# Mutating a minibinder against YafO, round by round

The target was the mRNA interferase toxin YafO from Pseudomonas.

Target sequence: MSVVVEFNSETYEALFQDVLADYPGLLSTLVTDFTRYISSDRLWLPQYFGREAAYVKPEAALDAGLMHIHIALPPTVFPDKRPQHDRTCPMGSPQQDAALVYTQGLFEENRYSLIAFLHPNAHGKAREREIMNYLVRVANRFRDRY

Starting binder and first baseline: SEEEQLFRLLKRFAKTLIARYRARKRNGEPDATIEEAIEQFLRSLSPSDAAVVEKHRDRFRRLYRRYSRMLGLQ

Modelled complex:
Amino acid sequence: MSVVVEFNSETYEALFQDVLADYPGLLSTLVTDFTRYISSDRLWLPQYFGREAAYVKPEAALDAGLMHIHIALPPTVFPDKRPQHDRTCPMGSPQQDAALVYTQGLFEENRYSLIAFLHPNAHGKAREREIMNYLVRVANRFRDRY
Amino acid sequence: SEEEQLFRLLKRFAKTLIARYRARKRNGEPDATIEEAIEQFLRSLSPSDAAVVEKHRDRFRRLYRRYSRMLGLQ
Repeated sequence: MSVVVEFNSETYEALFQDVLADYPGLLSTLVTDFTRYISSDRLWLPQYFGREAAYVKPEAALDAGLMHIHIALPPTVFPDKRPQHDRTCPMGSPQQDAALVYTQGLFEENRYSLIAFLHPNAHGKAREREIMNYLVRVANRFRDRY
Repeated sequence: SEEEQLFRLLKRFAKTLIARYRARKRNGEPDATIEEAIEQFLRSLSPSDAAVVEKHRDRFRRLYRRYSRMLGLQ
């Protein structure tokens, strides 16, 4: 069954177009590269994709299946030989601190929603309760349908 | 319908896996194997629900593996 990836329609303008206004090339490649990454069982790794992990706080984020991938912003990429789990942004560099947030359908396991691009200061934004509660609600609406 | 029943059961199983993870973190308990987790879930179900889980057992195995990977990345 082929993988279906879409930007979430609720968040596309505010959390992708606006956030990535200075990175139109990145915006234009995310769906294609994410689709290949998932379809390859994560064996095909875009050089700008970094460590992937679930959000565990708030607890509702884990329940909603919120995942994130660290992103190297153009023109930077992660070193080719660095394993994915080591590809993170240094804490002292908020302008380089970016993450792609997504969730997977619960019933339609081939379906993925790209929910947000967190930048700048992706780690800081992920600690903000209002931001995360909103992303949880978006993810839950997606997973209640899929 | 069976499809709606399956969807509800998949949601319940996912919640069970997260609850087990949280309990293990608190108590230091060992992980259940994939088959142990499914068998424990089955024991909590009505005969009708259990039959749907058995019919779609591979879906529940895949969900277990998905959650195991997601929780191990933490």

All structures and binding changes here were computed, not measured.

## Round 1: K15Q/R69F

Binder K15 had no stable contact, while R69 on helix 3 sat near the target's similarly charged R42. The pair was predicted to underperform the baseline badly. The variant could not be placed reliably on the target, so no contacts explained the loss.

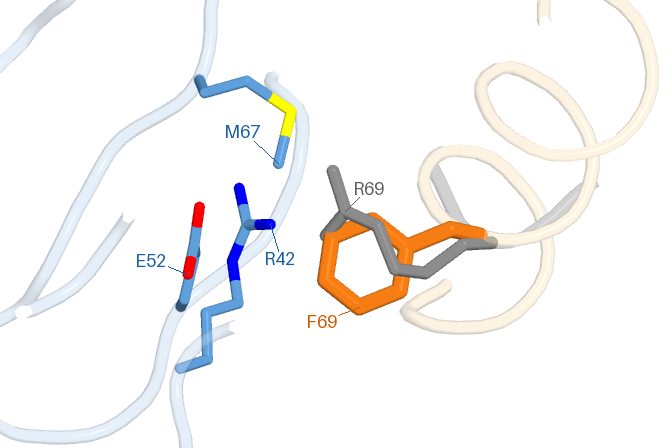
R69F near target R42, E52 and M67, with the old side chain gray, the new one orange and target residues blue. In every panel, a dashed line is a polar contact in that particular model; the description keeps to bonds found in a majority of the models.

## Round 2: R22Q/R62K

Binder R22 on helix 1 hydrogen-bonded to the backbone of target E59 and salt-bridged to D63, while binder R62 paired with target E109. Once mutated, the binder was expected to grip far more loosely. No dependable pose emerged, but removing a positive charge beside an acidic patch may have contributed.

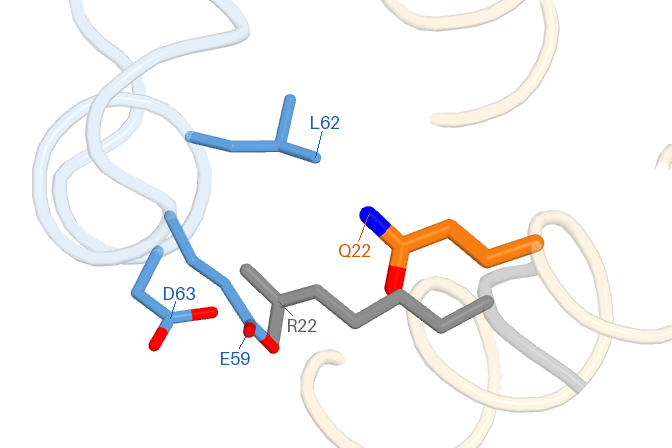
R22Q beside target E59, L62 and D63.

## Round 3: R22K/R69F

These mutations replaced the arginine facing target E59 and D63 and the one near target R42. The predicted binding verdict was much worse. K22 salt-bridged to E59 but lost the backbone bond and the D63 bridge, while F69 lay against target R42 and E52. Lysine may lack the spread of arginine's hydrogen bonds, though either mutation could have been responsible.

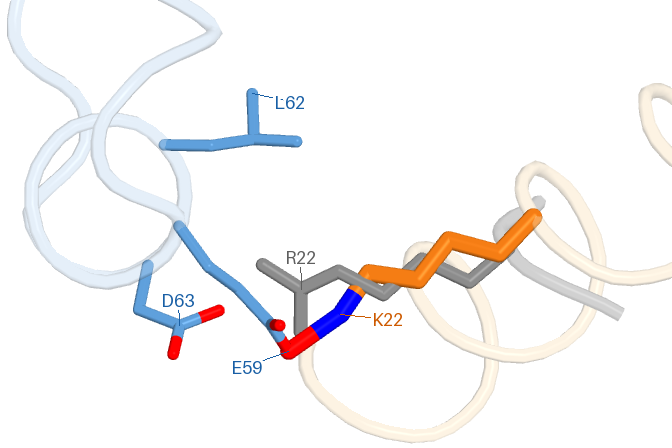
R22K beside target E59, L62 and D63.

## Round 4: K11R/R66L

Binder K11 touched target L106 and paired with D144, while binder R66 hydrogen-bonded to target Q104 and G105. In the predictions, this variant fell far short of the baseline. Its placement was uncertain, though leucine's inability to form side-chain hydrogen bonds offered one possible reason.

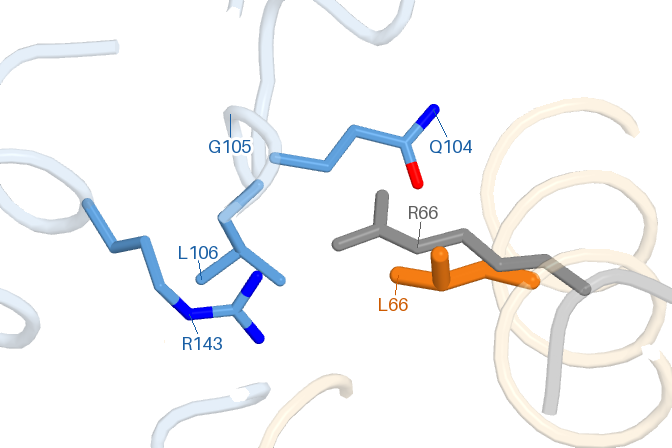
R66L with target Q104, G105, L106 and R143.

## Round 5: F7N/A14E

On binder helix 1, F7 rested against target L106, F107 and D144 through Y146, while A14 only grazed L106. With both mutations, the modelled grip was tighter, and this variant became the baseline.

E14 packed against target L106 and formed a salt bridge with R143, whereas the smaller N7 kept only the F107 contact. Elsewhere, binder R59 gained a hydrogen bond to the L106 backbone, and binder E3 and L6 let go of F107. The new charge pair plausibly outweighed the lost packing, but neither mutation was tested alone.

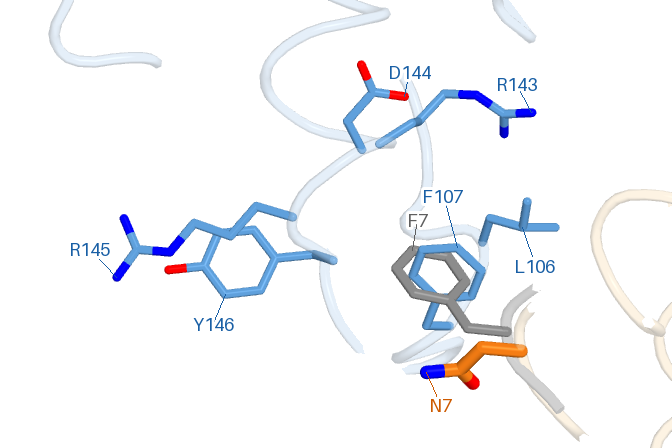
F7N with target L106, F107 and R143 through Y146.

## Round 6: K25L/R69F

Binder K25 had no lasting contact, and R69 now leaned on target R42. Predicted binding worsened sharply. L25 stayed out of contact, and F69 touched target R42 and E52. Removing a like-charge pairing was apparently not enough to help, perhaps because this charged patch suited an aromatic ring poorly.

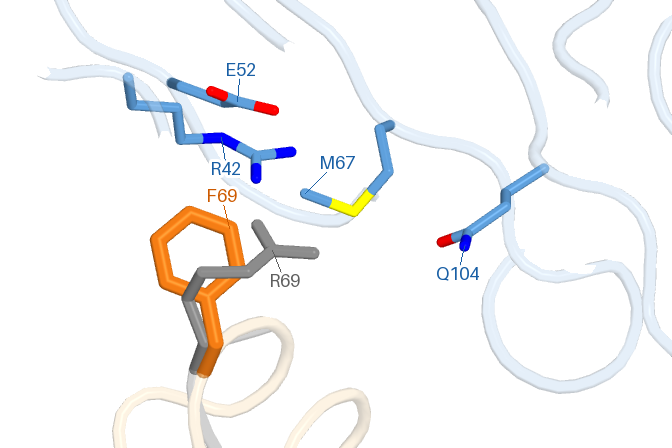
R69F with target R42, E52, M67 and Q104.

## Round 7: D31F/R69F

D31 lay in a binder loop without a steady target partner, while R69 adjoined target R42. The computed standing was far below the baseline. With no trustworthy pose, the effects of the two phenylalanines could not be traced.

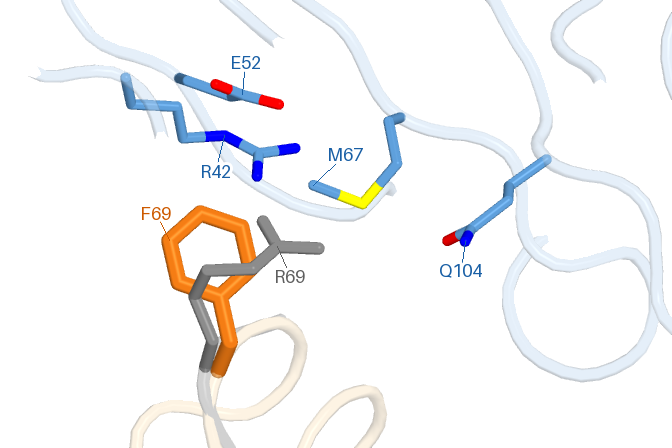
R69F near target R42, E52, M67 and Q104.

## Round 8: K25L/R43A

Neither K25 on binder helix 1 nor R43 on helix 2 consistently touched the target. The mutated binder was expected to hold about as tightly as the baseline, which was kept. Neither new residue made contact. Tolerance of K25L here suggested that R69F had driven the loss in round 6.

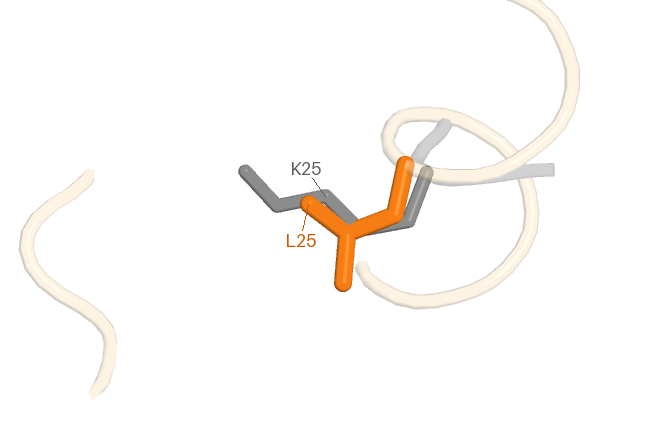
K25L, with no target residue near enough to draw.

## Round 9: R62N/R69K

Binder R62 salt-bridged to target E109, and R69 rested on target R42. The verdict was weaker predicted binding. N62 hydrogen-bonded to E109, and K69 gained a salt bridge to target D41, while binder R66 lost its bond to the target's Q104 backbone. Giving up the E109 charge pair may have cost more than the D41 bridge returned.

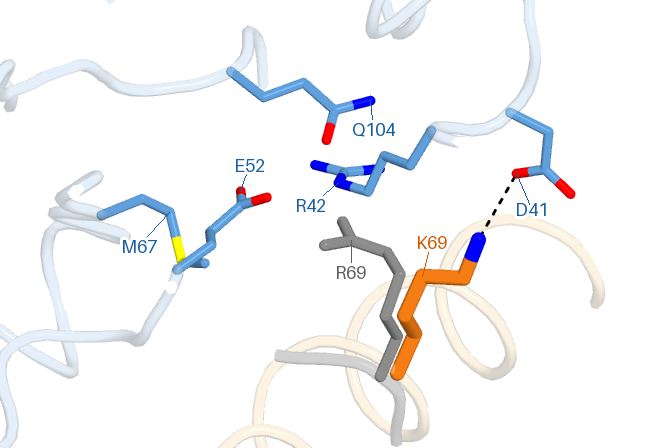
R69K with target D41, R42 and E52.

## Round 10: N7M/R69I

Binder N7 touched target F107, and R69 touched target R42. These hydrophobic replacements were predicted to trail the baseline by a wide margin. No reliable complex was obtained, leaving the cause open.

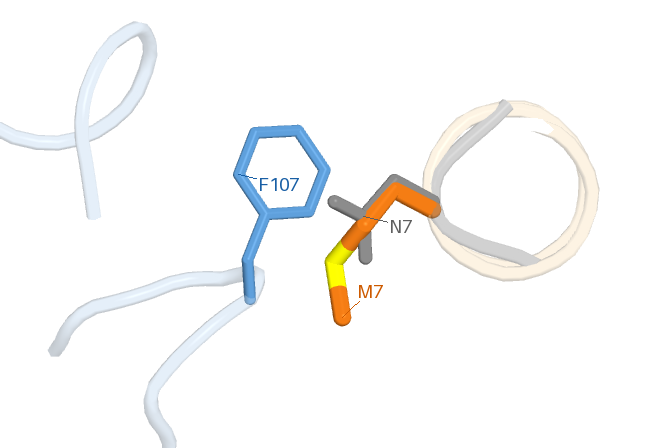
N7M beside target F107, with the variant overlaid on the earlier design's pose.

## Round 11: L10V/R62H

Binder L10 only brushed target L106, while R62 paired with target E109. After the change, the modelled grip was much looser. The pose was unresolved, but histidine is mostly neutral and would probably pair less well with glutamate. Even lysine at position 62 had appeared in a losing pair, so charge might not be the whole explanation.

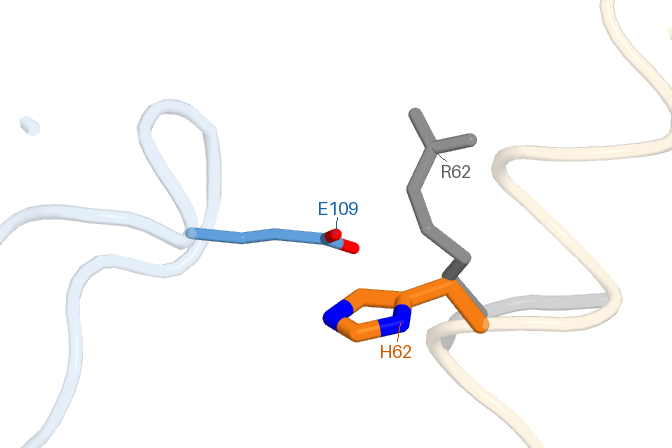
R62H beside target E109.

## Round 12: R66Q/Y67T

Binder R66 hydrogen-bonded to target Q104 and G105 but sat near the positive R143. Binder Y67, bonded to R143 at the start, no longer had a stable contact. The pair was predicted to outperform the baseline and was carried forward.

Q66 kept the Q104 packing and the G105 backbone bond, and T67 had no steady partner. Binder R69 gained a salt bridge to target D41, and binder M70 added packing against target L62 and G65. Glutamine probably eased repulsion while keeping a hydrogen bond that leucine could not supply, although the smaller residue at 67 may also have helped the helix settle.

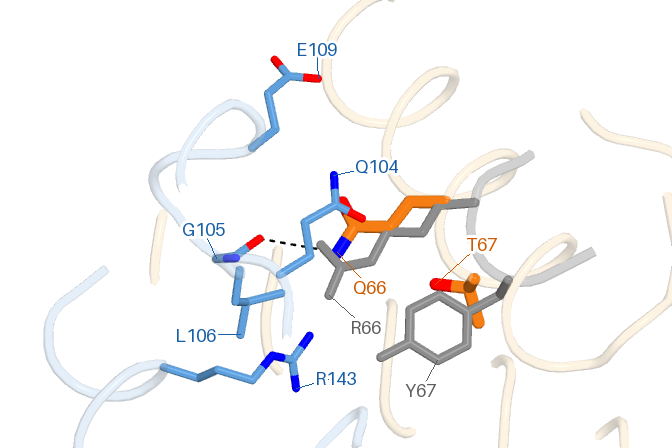
R66Q/Y67T with target Q104, G105, L106, E109 and R143.

## Round 13: A32L/R69F

Binder loop residue A32 had no regular contact, while R69 now bridged to target D41. Once both were replaced, the binder was expected to hold more loosely. It adopted a different pose, with F69 against target T11, A14, L15 and Y134 and L32 unengaged. The ring may have favored this more hydrophobic patch at the expense of the original interface.

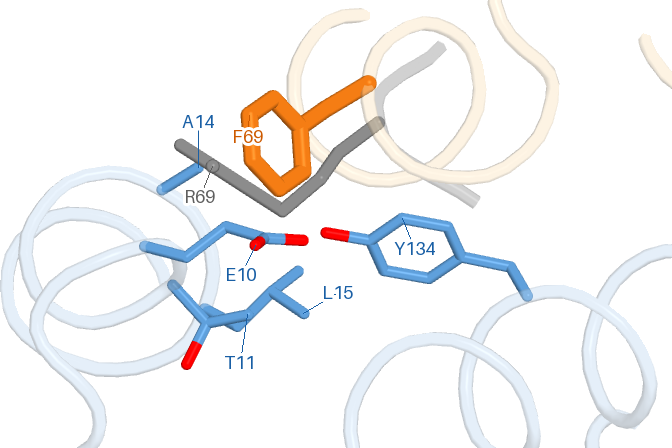
R69F near target T11, A14, L15 and Y134, with the old binder overlaid on the new pose.

## Round 14: E14A/Q66R

These mutations restored two starting residues, replacing binder E14, which paired with target R143, and Q66, which contacted target Q104 and G105. Computed binding worsened. Binder A14 scarcely reached target L106, and R66 bonded to the G105 and L106 backbones but again sat near R143. Binder R59 also lost its bridge to target E109. The result fitted a preference for negative or neutral neighbors around R143, without separating the two reversions.

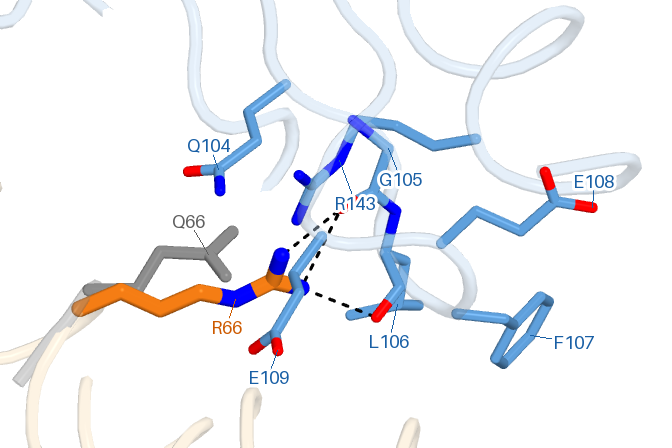
Q66R with target Q104 through E109 and R143.

## Round 15: N27A/R69F

N27 on binder helix 1 lacked a steady contact, whereas R69 met target D41 and R42. The variant ranked below the baseline in predicted binding. A27 stayed unengaged, and the pose shifted, bringing F69 to the same patch as in round 13. Losing the D41 bridge probably contributed.

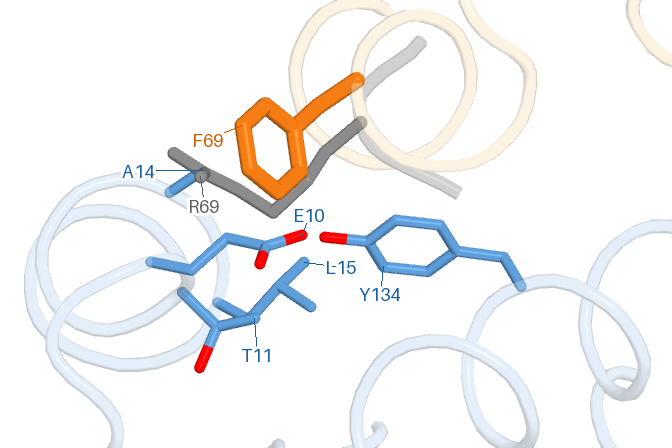
R69F by target T11, A14, L15 and Y134, with the old binder superimposed on the new pose.

## Round 16: A23R/L73T

Neither binder A23 nor L73, in the terminal loop, had a persistent contact. With these mutations the predicted grip was about the same, and the baseline stayed. R23 found no partner, but T73 touched target A53 and hydrogen-bonded to the A54 backbone. Binder Q74 also gained contacts, while R22 lost its packing against target E59. New contacts at the binder's tail thus brought no clear benefit.

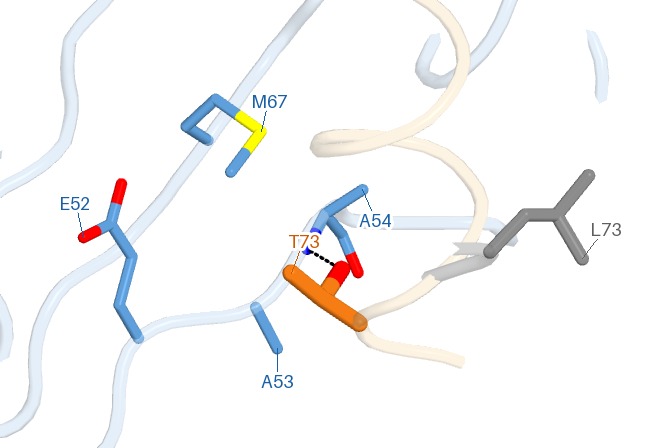
L73T near target E52, A53, A54 and M67, with the old binder overlaid on the new pose.

## Round 17: I34V/R69F

I34 on binder helix 2 made no stable target contact, and R69 paired with target D41. The modelled binding verdict was far worse. V34 remained out of contact, and F69 met target T11, A14, L15 and Y134 in an altered pose. The contacts did not explain why this loss exceeded that of round 15.

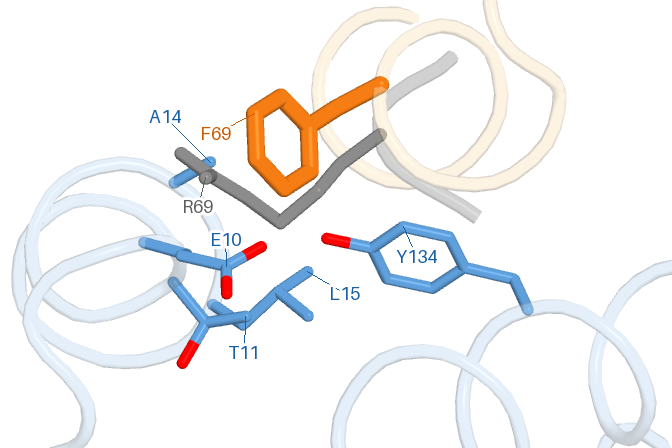
R69F with target T11, A14, L15 and Y134, the old binder aligned to the new pose.

## Round 18: Q40A/R69F

Binder Q40, also on helix 2, had no steady partner, while R69 bridged to target D41. This pair was predicted to underperform the baseline. A40 added no contact, and F69 again lay on the patch around target L15 in a changed pose. That recurrence across different companion mutations pointed toward the phenylalanine.

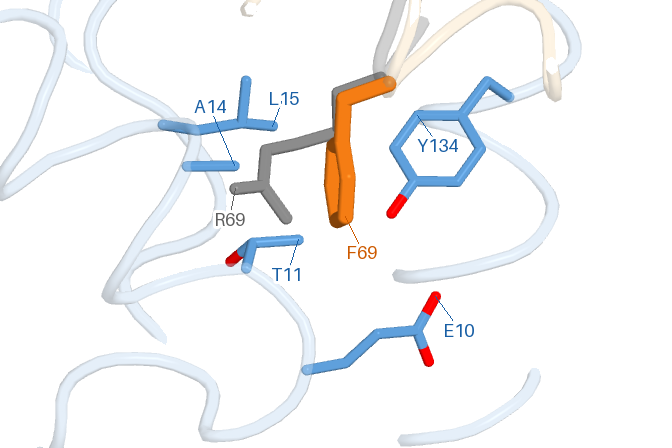
R69F beside target T11, A14, L15 and Y134, with the old binder placed on the new pose.

## Round 19: E3Q/R69F

Binder E3 had lost its target contact in round 5, and R69 still engaged target D41 and R42. Once mutated, the binder was expected to grip much more loosely. Q3 made no lasting contact, while F69 touched target A14, L15 and Y134 in a different pose, again suggesting that this packing was a poor trade.

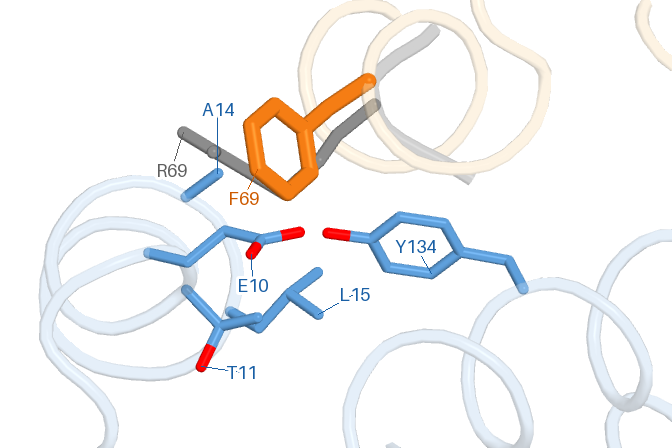
R69F near target A14, L15 and Y134, with the old binder overlaid on the new pose.

## The resulting design

The best design came from round 12 and carried F7N/A14E/R66Q/Y67T. Its predicted binding was far better than the starting binder's, and its interface was modelled with confidence.

Final sequence: SEEEQLNRLLKRFEKTLIARYRARKRNGEPDATIEEAIEQFLRSLSPSDAAVVEKHRDRFRRLYRQTSRMLGLQ

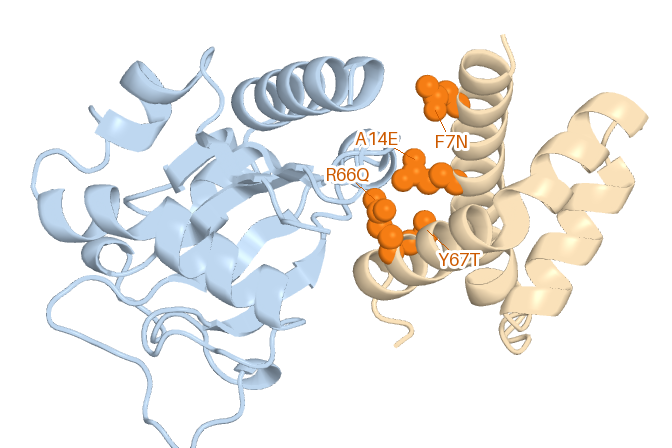
The final complex, with the target pale blue, the binder pale orange and side chains that differ from the start as orange spheres.

## What YafO wanted from a binder

The predictions favored matched charges along binder helices 1 and 3. Positive side chains at K11, R22 and R69 met target D144, D63 and D41 respectively, and binder R59 and R62 shared target E109. Around target R143, they favored an acid at binder position 14 and a neutral hydrogen-bond donor at 66, although each arrived with a second mutation.

Hydrophobic packing complemented these pairs: binder L63 rested on target L106, M70 on target L62, G65 and M67, and L71 on target L62. At binder position 7, a small polar residue sufficed against target F107.

The predictions disfavored every variant that replaced binder R22, R62 or R69, even with lysine, though all were double mutants. The most consistent warning was against phenylalanine at 69, which lost with every companion mutation. Changing only residues outside the interface brought no clear gain.